Designing a minibinder against 7-cyano-7-deazaguanine synthase

A protein surface that mixes hydrocarbon with carboxylates poses a chemical problem: a binder must cover the nonpolar groups without stripping water from charges it cannot pair. This site on 7-cyano-7-deazaguanine synthase from Planctomycetota is such a surface, with aspartates scattered among leucines, isoleucines and prolines.

The target sequence is: MLDTSPRTVVLVDGSIESLTCAAIAMDRIEANNQSAKVLALSFFERSESAENHSLQQAIERQFEFLGCTPSSTELQASVGRLGLVKALDLAGPQGTILWGHRCTMNPDAIADTLALVDHLAGVARYSQPSYLVHFDLPLLDLTAGQVLDLASALGAPLGACWSCQHAGHAPCGECPSCSSWLEASKASGRPLPWVETPTVG

The starting binder, 78 residues long, is: MKKRKMTKFYKWYKEESEGYYGIVLKELEEESKEVAEEIKSLQKRIKDAESPEEVELSYARIYSIIKKYYEKKRKKKR

This is the structural model for those sequences.
Amino acid sequence: MLDTSPRTVVLVDGSIESLTCAAIAMDRIEANNQSAKVLALSFFERSESAENHSLQQAIERQFEFLGCTPSSTELQASVGRLGLVKALDLAGPQGTILWGHRCTMNPDAIADTLALVDHLAGVARYSQPSYLVHFDLPLLDLTAGQVLDLASALGAPLGACWSCQHAGHAPCGECPSCSSWLEASKASGRPLPWVETPTVG
Amino acid sequence: MKKRKMTKFYKWYKEESEGYYGIVLKELEEESKEVAEEIKSLQKRIKDAESPEEVELSYARIYSIIKKYYEKKRKKKR
């Protein structure tokens, strides 16, 4: 029997959004009852992010959740837009790129993102018209609370995330990312490992 | 050929699909009632879906409709 199942590339950045996409990918394999190939592609927003050991640990744990090898080559995928282009090639014809990008309830940002991914898919078709790669952005219009509810419903390992903008062994609790997720933690009534500051006593 | 199962993501999406694109839908209702109603009809089909295929078909059509609407809107503003 030949394996003709399309590839799914999950974009992994250590965030809860990328973890949720990883969980969706695993759930889709179960739903499809097939030996589909799931690949992980990581990238760093900036070069100094590669030196953030807590972020790297989160990325590696997300690779492990996907059953993918955490090779340094895959972790060294380029920053930002170059990662999206590499994903086109990695996914292959009829492939799917799962991207956890959220526009935080912003209609103009949603429109820009949809235009971007449509253009990128069109670039792939320019060189080979039968190269029908698809971007899937399941979290695009979700709130933080909805992402948390979905990740919980999927049984995603929430400890495999890092969101703090500062390097360190624990989240700082003060940066915009930590503040945002602490607020989401309060609103949802659940403690979040990537923003919980250890307390004594 | 093989029967696909309604797993956790699809079950979650059935329950929550009416909230998906909520801000976009609010804007559409003011600018194009018929497009907004088409999306709502597709969301109801997702809620009633009994297979991942039914969910995926309606999901893809909603995505296509939203993309076309915003392509037109970007051209008018730019």

All structures and binding effects described here come from computation, and none has been measured.

Initially, the binder's leading loop and helix 1 meet the target around Asp27, Pro138 and Leu150, while helix 3 lies along target Ala111, Asp112 and Leu114. Each variant is made from, and compared with, the best design so far, called the reference.

1. The first variant combines Y20L and E27G in helix 1 with R74W in helix 3. Binder Tyr20 hydrogen-bonds to the target backbone at Leu137 and Pro138, binder Glu27 grazes target Pro107, and binder Arg74 forms a salt bridge with target Asp112. Predicted affinity is about the same, so the start remains the reference. Leu20 loses the hydrogen bonds, while Trp74 spreads over target Ala111, Asp112, Ala115 and His119, so loss and gain may cancel.

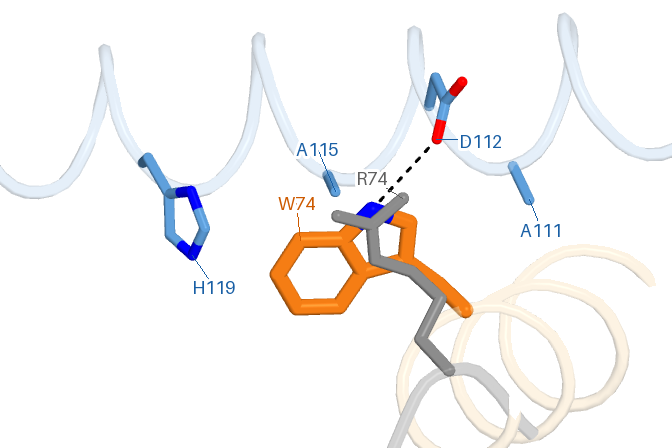
R74W beside target Ala111, Asp112, Ala115 and His119, with the old side chain gray, the new one orange and target residues blue. Only one of the repeated predictions is pictured each time, with dashes for its possible hydrogen bonds; the text counts only contacts that most of the models share.

2. Y10E replaces a helix 1 ring resting on target Arg28 and Ala31, and Y63F removes the hydroxyl from a helix 3 ring touching target Leu114. The pair is predicted to weaken binding and is dropped. Phe63 still meets Leu114, but Glu10 finds no lasting partner. Lost packing at position 10 is a plausible cause, although the missing hydroxyl may also matter.

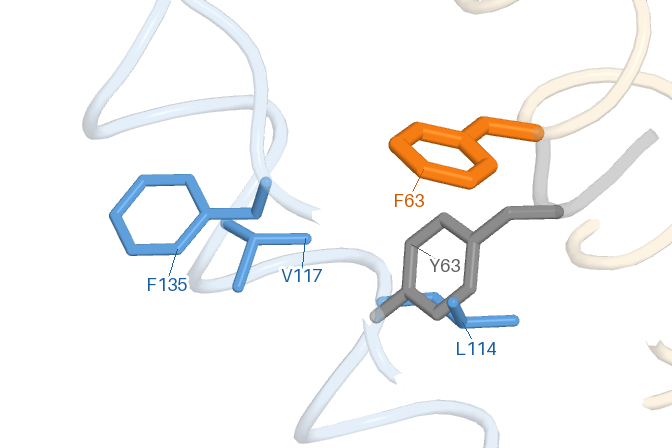
Y63F near target Leu114, Val117 and Phe135, with the old binder overlaid on the new pose.

3. K8E and L28M both alter helix 1. The backbone of binder Lys8 hydrogen-bonds to target Asp27, whereas binder Leu28 has no regular contact. The variant is about as likely to bind, by the model, and is not kept. Glu8 preserves the bond and touches target Leu154. A main-chain bond needs no particular side chain, which may explain why charge reversal is tolerated.

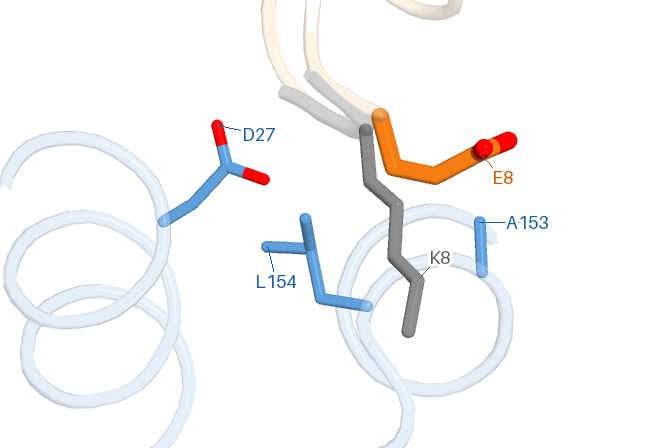
K8E with target Asp27, Ala153 and Leu154.

4. S17I changes a helix 1 residue with no stable target partner, and Y59R replaces a helix 3 tyrosine hydrogen-bonded to target Asp136. Predicted affinity is higher, and both swaps enter the reference. Arg59 forms a salt bridge with target Asp141 and bonds to the backbone of target Pro138. The pose shifts, bringing binder Tyr13 against target Asp141 and Leu142. A cation plausibly suits this acidic loop, but its effect cannot be separated from that of Ile17.

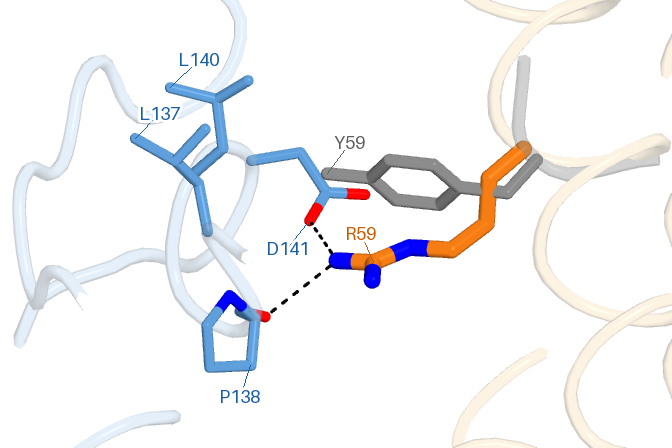
Y59R near target Leu137, Pro138, Leu140 and Asp141, with the old binder overlaid on the new pose.

5. Y13H and Y21F alter helix 1, where Tyr13 engages target Asp141 and Leu142 and Tyr21 leans on target Met105. Predicted binding hardly changes, and the reference stands. His13 disengages, while in a shifted pose Phe21 lies against Asp141 and bonds to it through the binder backbone. One contact with the aspartate may substitute for another.

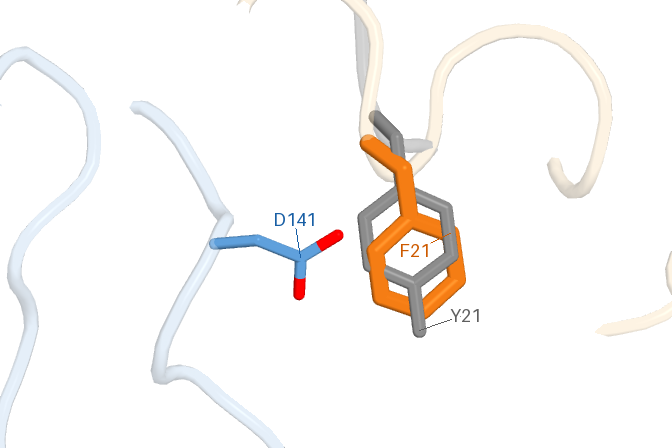
Y21F beside target Asp141, with the old binder superimposed on the new pose.

6. This variant carries K8L, F9Y and R74I. Binder Lys8 touches target Asp27 and Leu154, Phe9 nestles among target Ile24, Pro138 and Leu150, and Arg74 now pairs with target Asp108. Predicted affinity is similar, so none is retained. Leu8 and Tyr9 keep their nonpolar neighbours, and Tyr9 bonds to the Pro138 backbone. That bond may offset the polar contacts lost at binder positions 59 and 74.

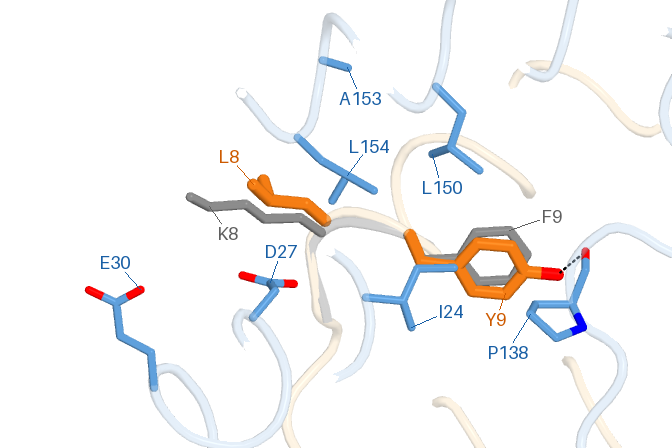
F9Y and K8L among target Ile24, Asp27, Pro138, Leu150 and Leu154.

7. K5E changes a loop lysine that brushes target Ala31 and Asn32, and F9D replaces the ring lying on target Ile24, Pro138 and Leu150. The variant is far less likely to bind, by the model, and is discarded. It cannot be placed reliably on the target, so its contacts are unknown. A carboxylate among nonpolar groups, close to target Asp27, is probably costly, though Glu5 may contribute.

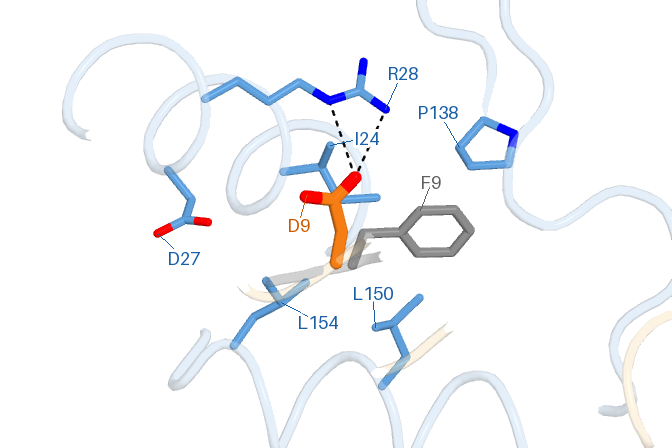
F9D with target Ile24, Asp27, Pro138 and Leu150.

8. Y21R, Y70F and R74I change residues that touch target Met105, Pro107 and Asp108, respectively. Together they are predicted to weaken binding, and the reference holds. Phe70 stays on Pro107, but Arg21 has no persistent contact and Ile74 only skims target Asp112. Since R74I is tolerated in variant 6, suspicion falls on losing the ring at position 21, though that swap is not isolated.

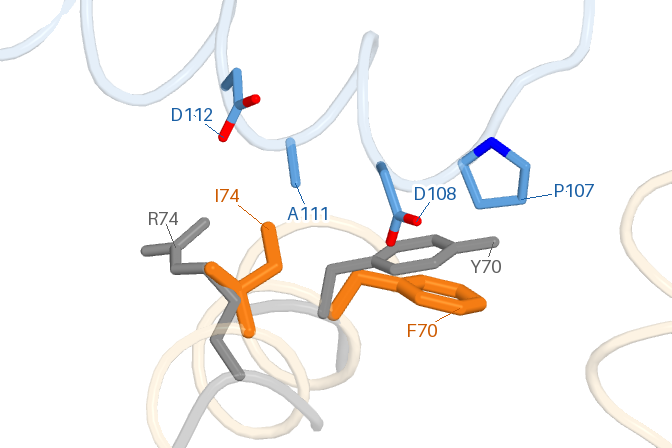
Y70F and R74I near target Pro107, Asp108, Ala111 and Asp112, with the old binder overlaid on the new pose.

9. T7W alone enlarges a loop residue that rests against target Arg28. Predicted affinity stays level, and the swap is set aside. Trp7 finds no firm partner, and as the pose shifts, the backbone bond to target Asp27 passes from binder Lys8 to Lys5. The loop seems able to rearrange at little cost.

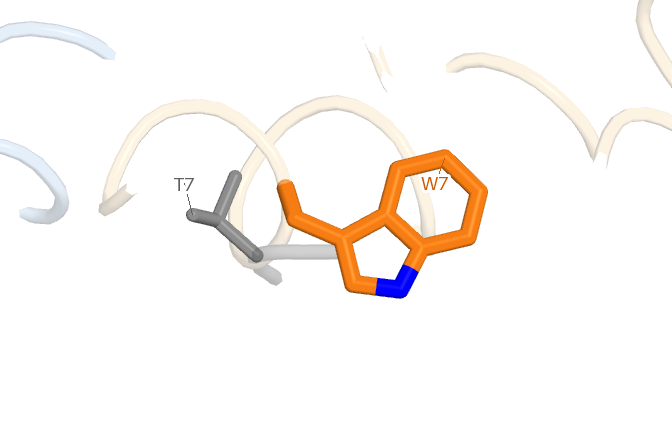
T7W with the old binder overlaid on the new pose and no target residue near enough to draw.

10. M6E changes a loop residue without regular contacts, F9H replaces the ring on target Ile24, Pro138 and Leu150, and R59L removes the arginine paired with target Asp141. Predicted affinity is lower, and the swaps are dropped. His9 keeps Ile24 and Leu150 but loses Pro138, while Leu59 disengages and the shifted pose separates binder Tyr13 from its partners. The more polar ring, the missing charge or both could be responsible.

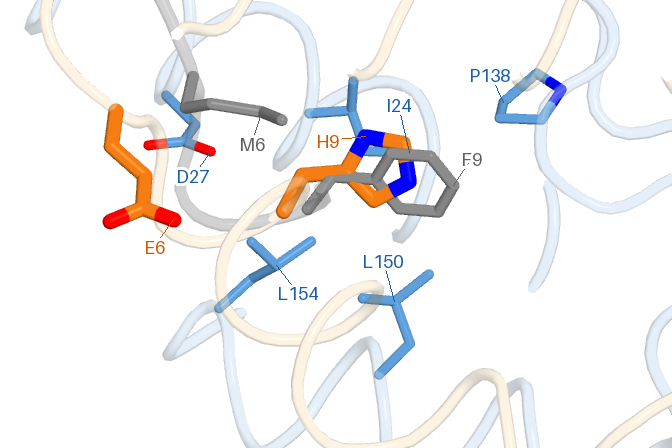
F9H and M6E, shown with target Ile24, Asp27, Pro138 and Leu150.

11. F9V shrinks the same ring, and K67V replaces a helix 3 lysine that pairs with target Asp108 and touches target Ala111. The model makes this variant less likely to bind, so it is not kept. Val9 reaches target Ile24 and Leu150 but loses Pro138 and the backbone bond to Asp27, while Val67 retains only Ala111. Valine may be too short to cover the Ile24 patch, although the lost salt bridge offers another explanation.

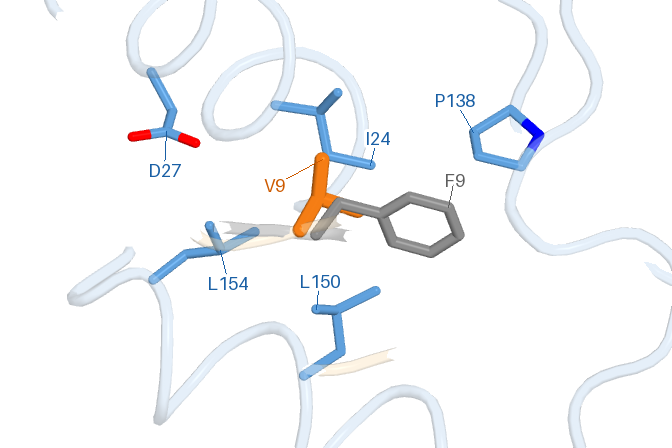
F9V among target Ile24, Asp27, Pro138 and Leu150.

12. F9V now accompanies Y70H, which changes the ring resting on target Pro107. These swaps are also predicted to weaken binding and are left behind. His70 hydrogen-bonds to target Asp108 and Asp112, but Val9 again misses target Pro138, and binder Tyr13 loses its partners. Two setbacks sharing F9V strengthen the inference that position 9 needs a large ring.

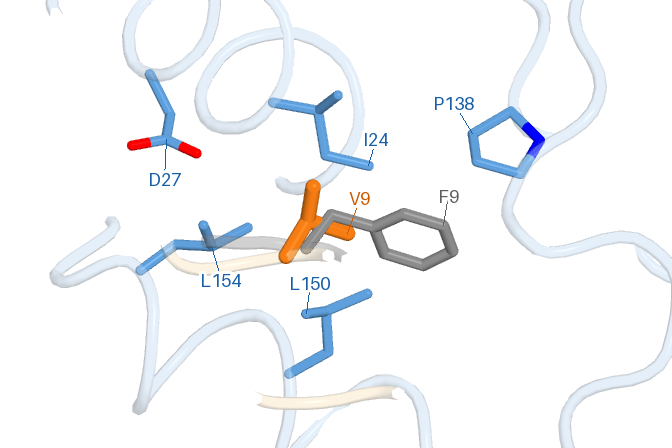
F9V beside target Ile24, Pro138, Leu150 and Leu154.

13. K8H, E16A and R59G come together. Binder Lys8 contacts target Asp27 and Leu154, Glu16 in helix 1 grazes target Gln146, and Arg59 holds target Pro138 and Asp141. Predicted affinity is lower, leaving the reference unchanged. His8 bonds to Asp27, but Gly59 makes no lasting contact, and binder Tyr13 disengages as the pose shifts. Glycine may both forfeit the arginine's interactions and loosen helix 3.

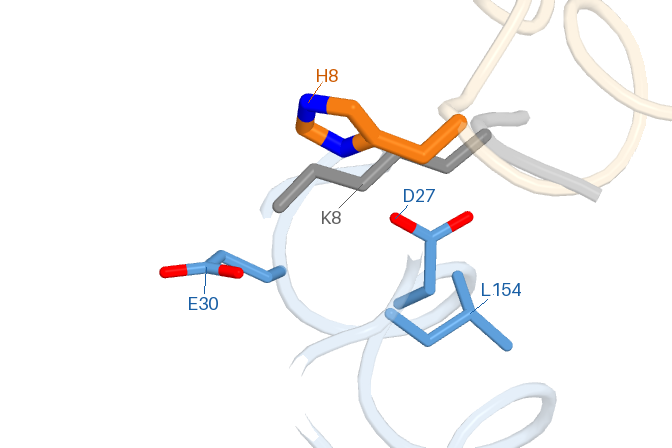
K8H with target Asp27, Glu30 and Leu154.

14. E16A is next combined with E27D and I66L. Binder Glu16 brushes target Gln146, binder Glu27 has no regular partner, and Ile66 in helix 3 touches target Pro107. The combination is predicted to strengthen binding, and all three swaps join the reference. Leu66 covers target Met105 as well as Pro107, while the other two gain no contacts. Broader nonpolar packing may help, as may removing a negative charge near an acidic surface.

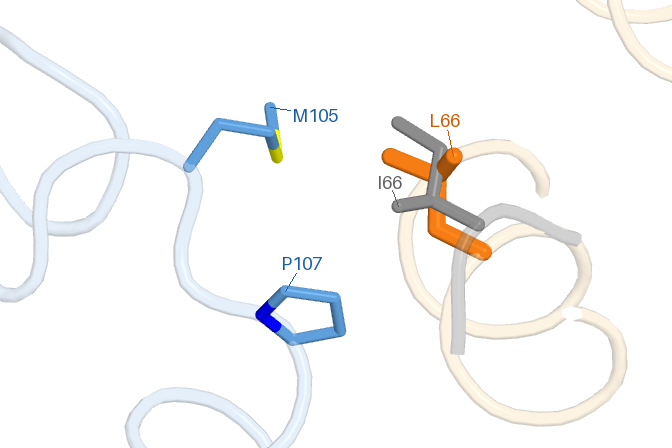
I66L beside target Met105 and Pro107.

15. K2R changes a lysine in the leading loop that only just reaches target Asn32. Predicted binding is essentially unaltered, and lysine stays. Arg2 settles on no target residue, suggesting that this position contributes little.

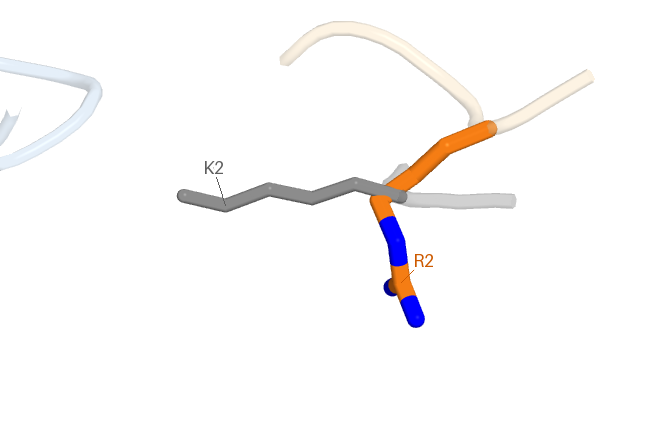
K2R with the old binder superimposed on the new pose and no target residue within drawing range.

16. R59E, K67H and Y70S all alter helix 3, where Arg59 pairs with target Asp141, Lys67 touches target Ala111 and Tyr70 meets target Pro107. The variant is about as likely to bind, by the model, and is not adopted. Glu59 sits near the like charge of Asp141, while His67 and Ser70 hydrogen-bond to target Asp108. Gains there may balance the repulsion, or Arg59 may matter less than its contacts suggest.

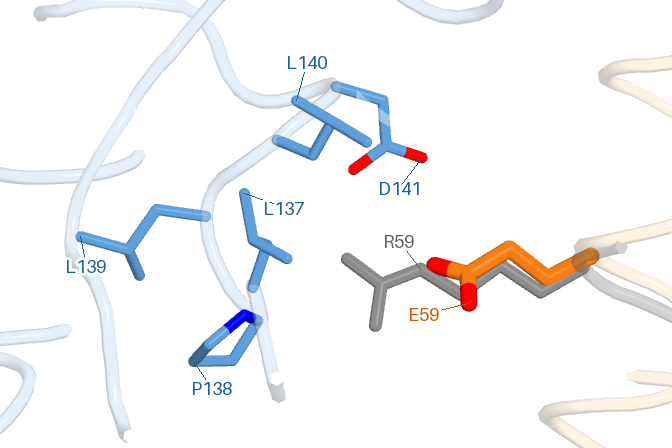
R59E near target Leu137, Pro138, Leu140 and Asp141.

17. Y70A alone trims the ring on target Pro107 to a methyl group. Predicted affinity is higher, and the variant becomes the reference. Ala70 touches target Pro107 and Asp108, binder Tyr63 gains target Leu140, binder Lys67 gains target Leu114, and binder Phe9 recovers its backbone bond to target Asp27. The credit belongs to this swap, probably because a small, helix-favoring residue lets helix 3 seat more closely.

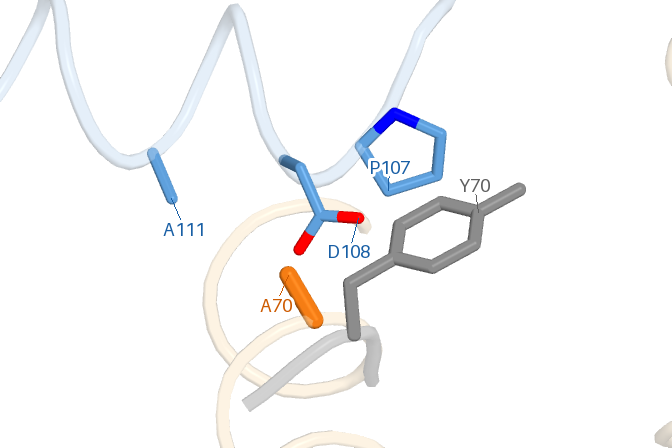
Y70A near target Pro107, Asp108 and Ala111, with the old binder overlaid on the new pose.

The best design overall is variant 17, which carries E16A, S17I, E27D, Y59R, I66L and Y70A. Its predicted affinity is far higher than that of the start, and its interface is modelled with confidence.

Its sequence is: MKKRKMTKFYKWYKEAIEGYYGIVLKDLEEESKEVAEEIKSLQKRIKDAESPEEVELSRARIYSILKKYAEKKRKKKR

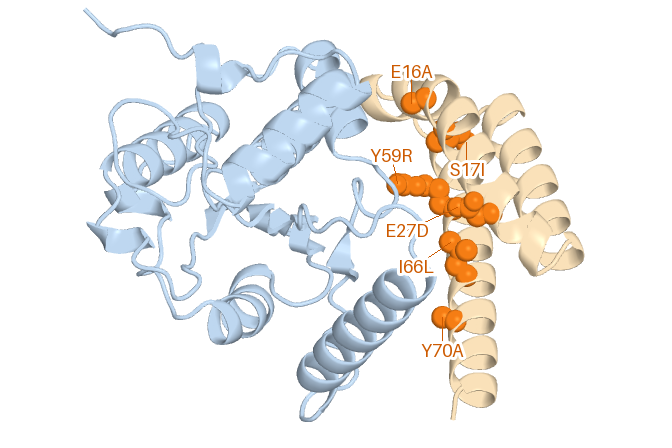
The final complex, with the target pale blue, the binder pale orange and side chains that differ from the start as orange spheres.

On binder helix 1, the predictions favor a large aromatic ring at position 9, spanning target Ile24, Pro138 and Leu150. Phenylalanine serves, and tyrosine appears tolerated. The backbone at positions 8 and 9 bonds to target Asp27, with some freedom of side chain at 8. Binder Trp12, never varied, covers target Leu142 and Leu150, while Tyr13 and Tyr21 combine nonpolar contact with hydrogen bonds to target Asp141.

On helix 3, the predictions favor alanine at 70 against target Pro107 and Asp108, the only gain traced to a single swap. Leucine at 66 against target Met105 and arginine at 59 facing target Asp141 belong to favored combinations, although the arginine is not indispensable. Binder Tyr63 and Arg74 supply further partners for the target's aspartates. The swaps to avoid, all judged from combinations, are histidine, valine and especially aspartate at 9, glycine or leucine at 59, and charged replacements for the rings at 10 and 21.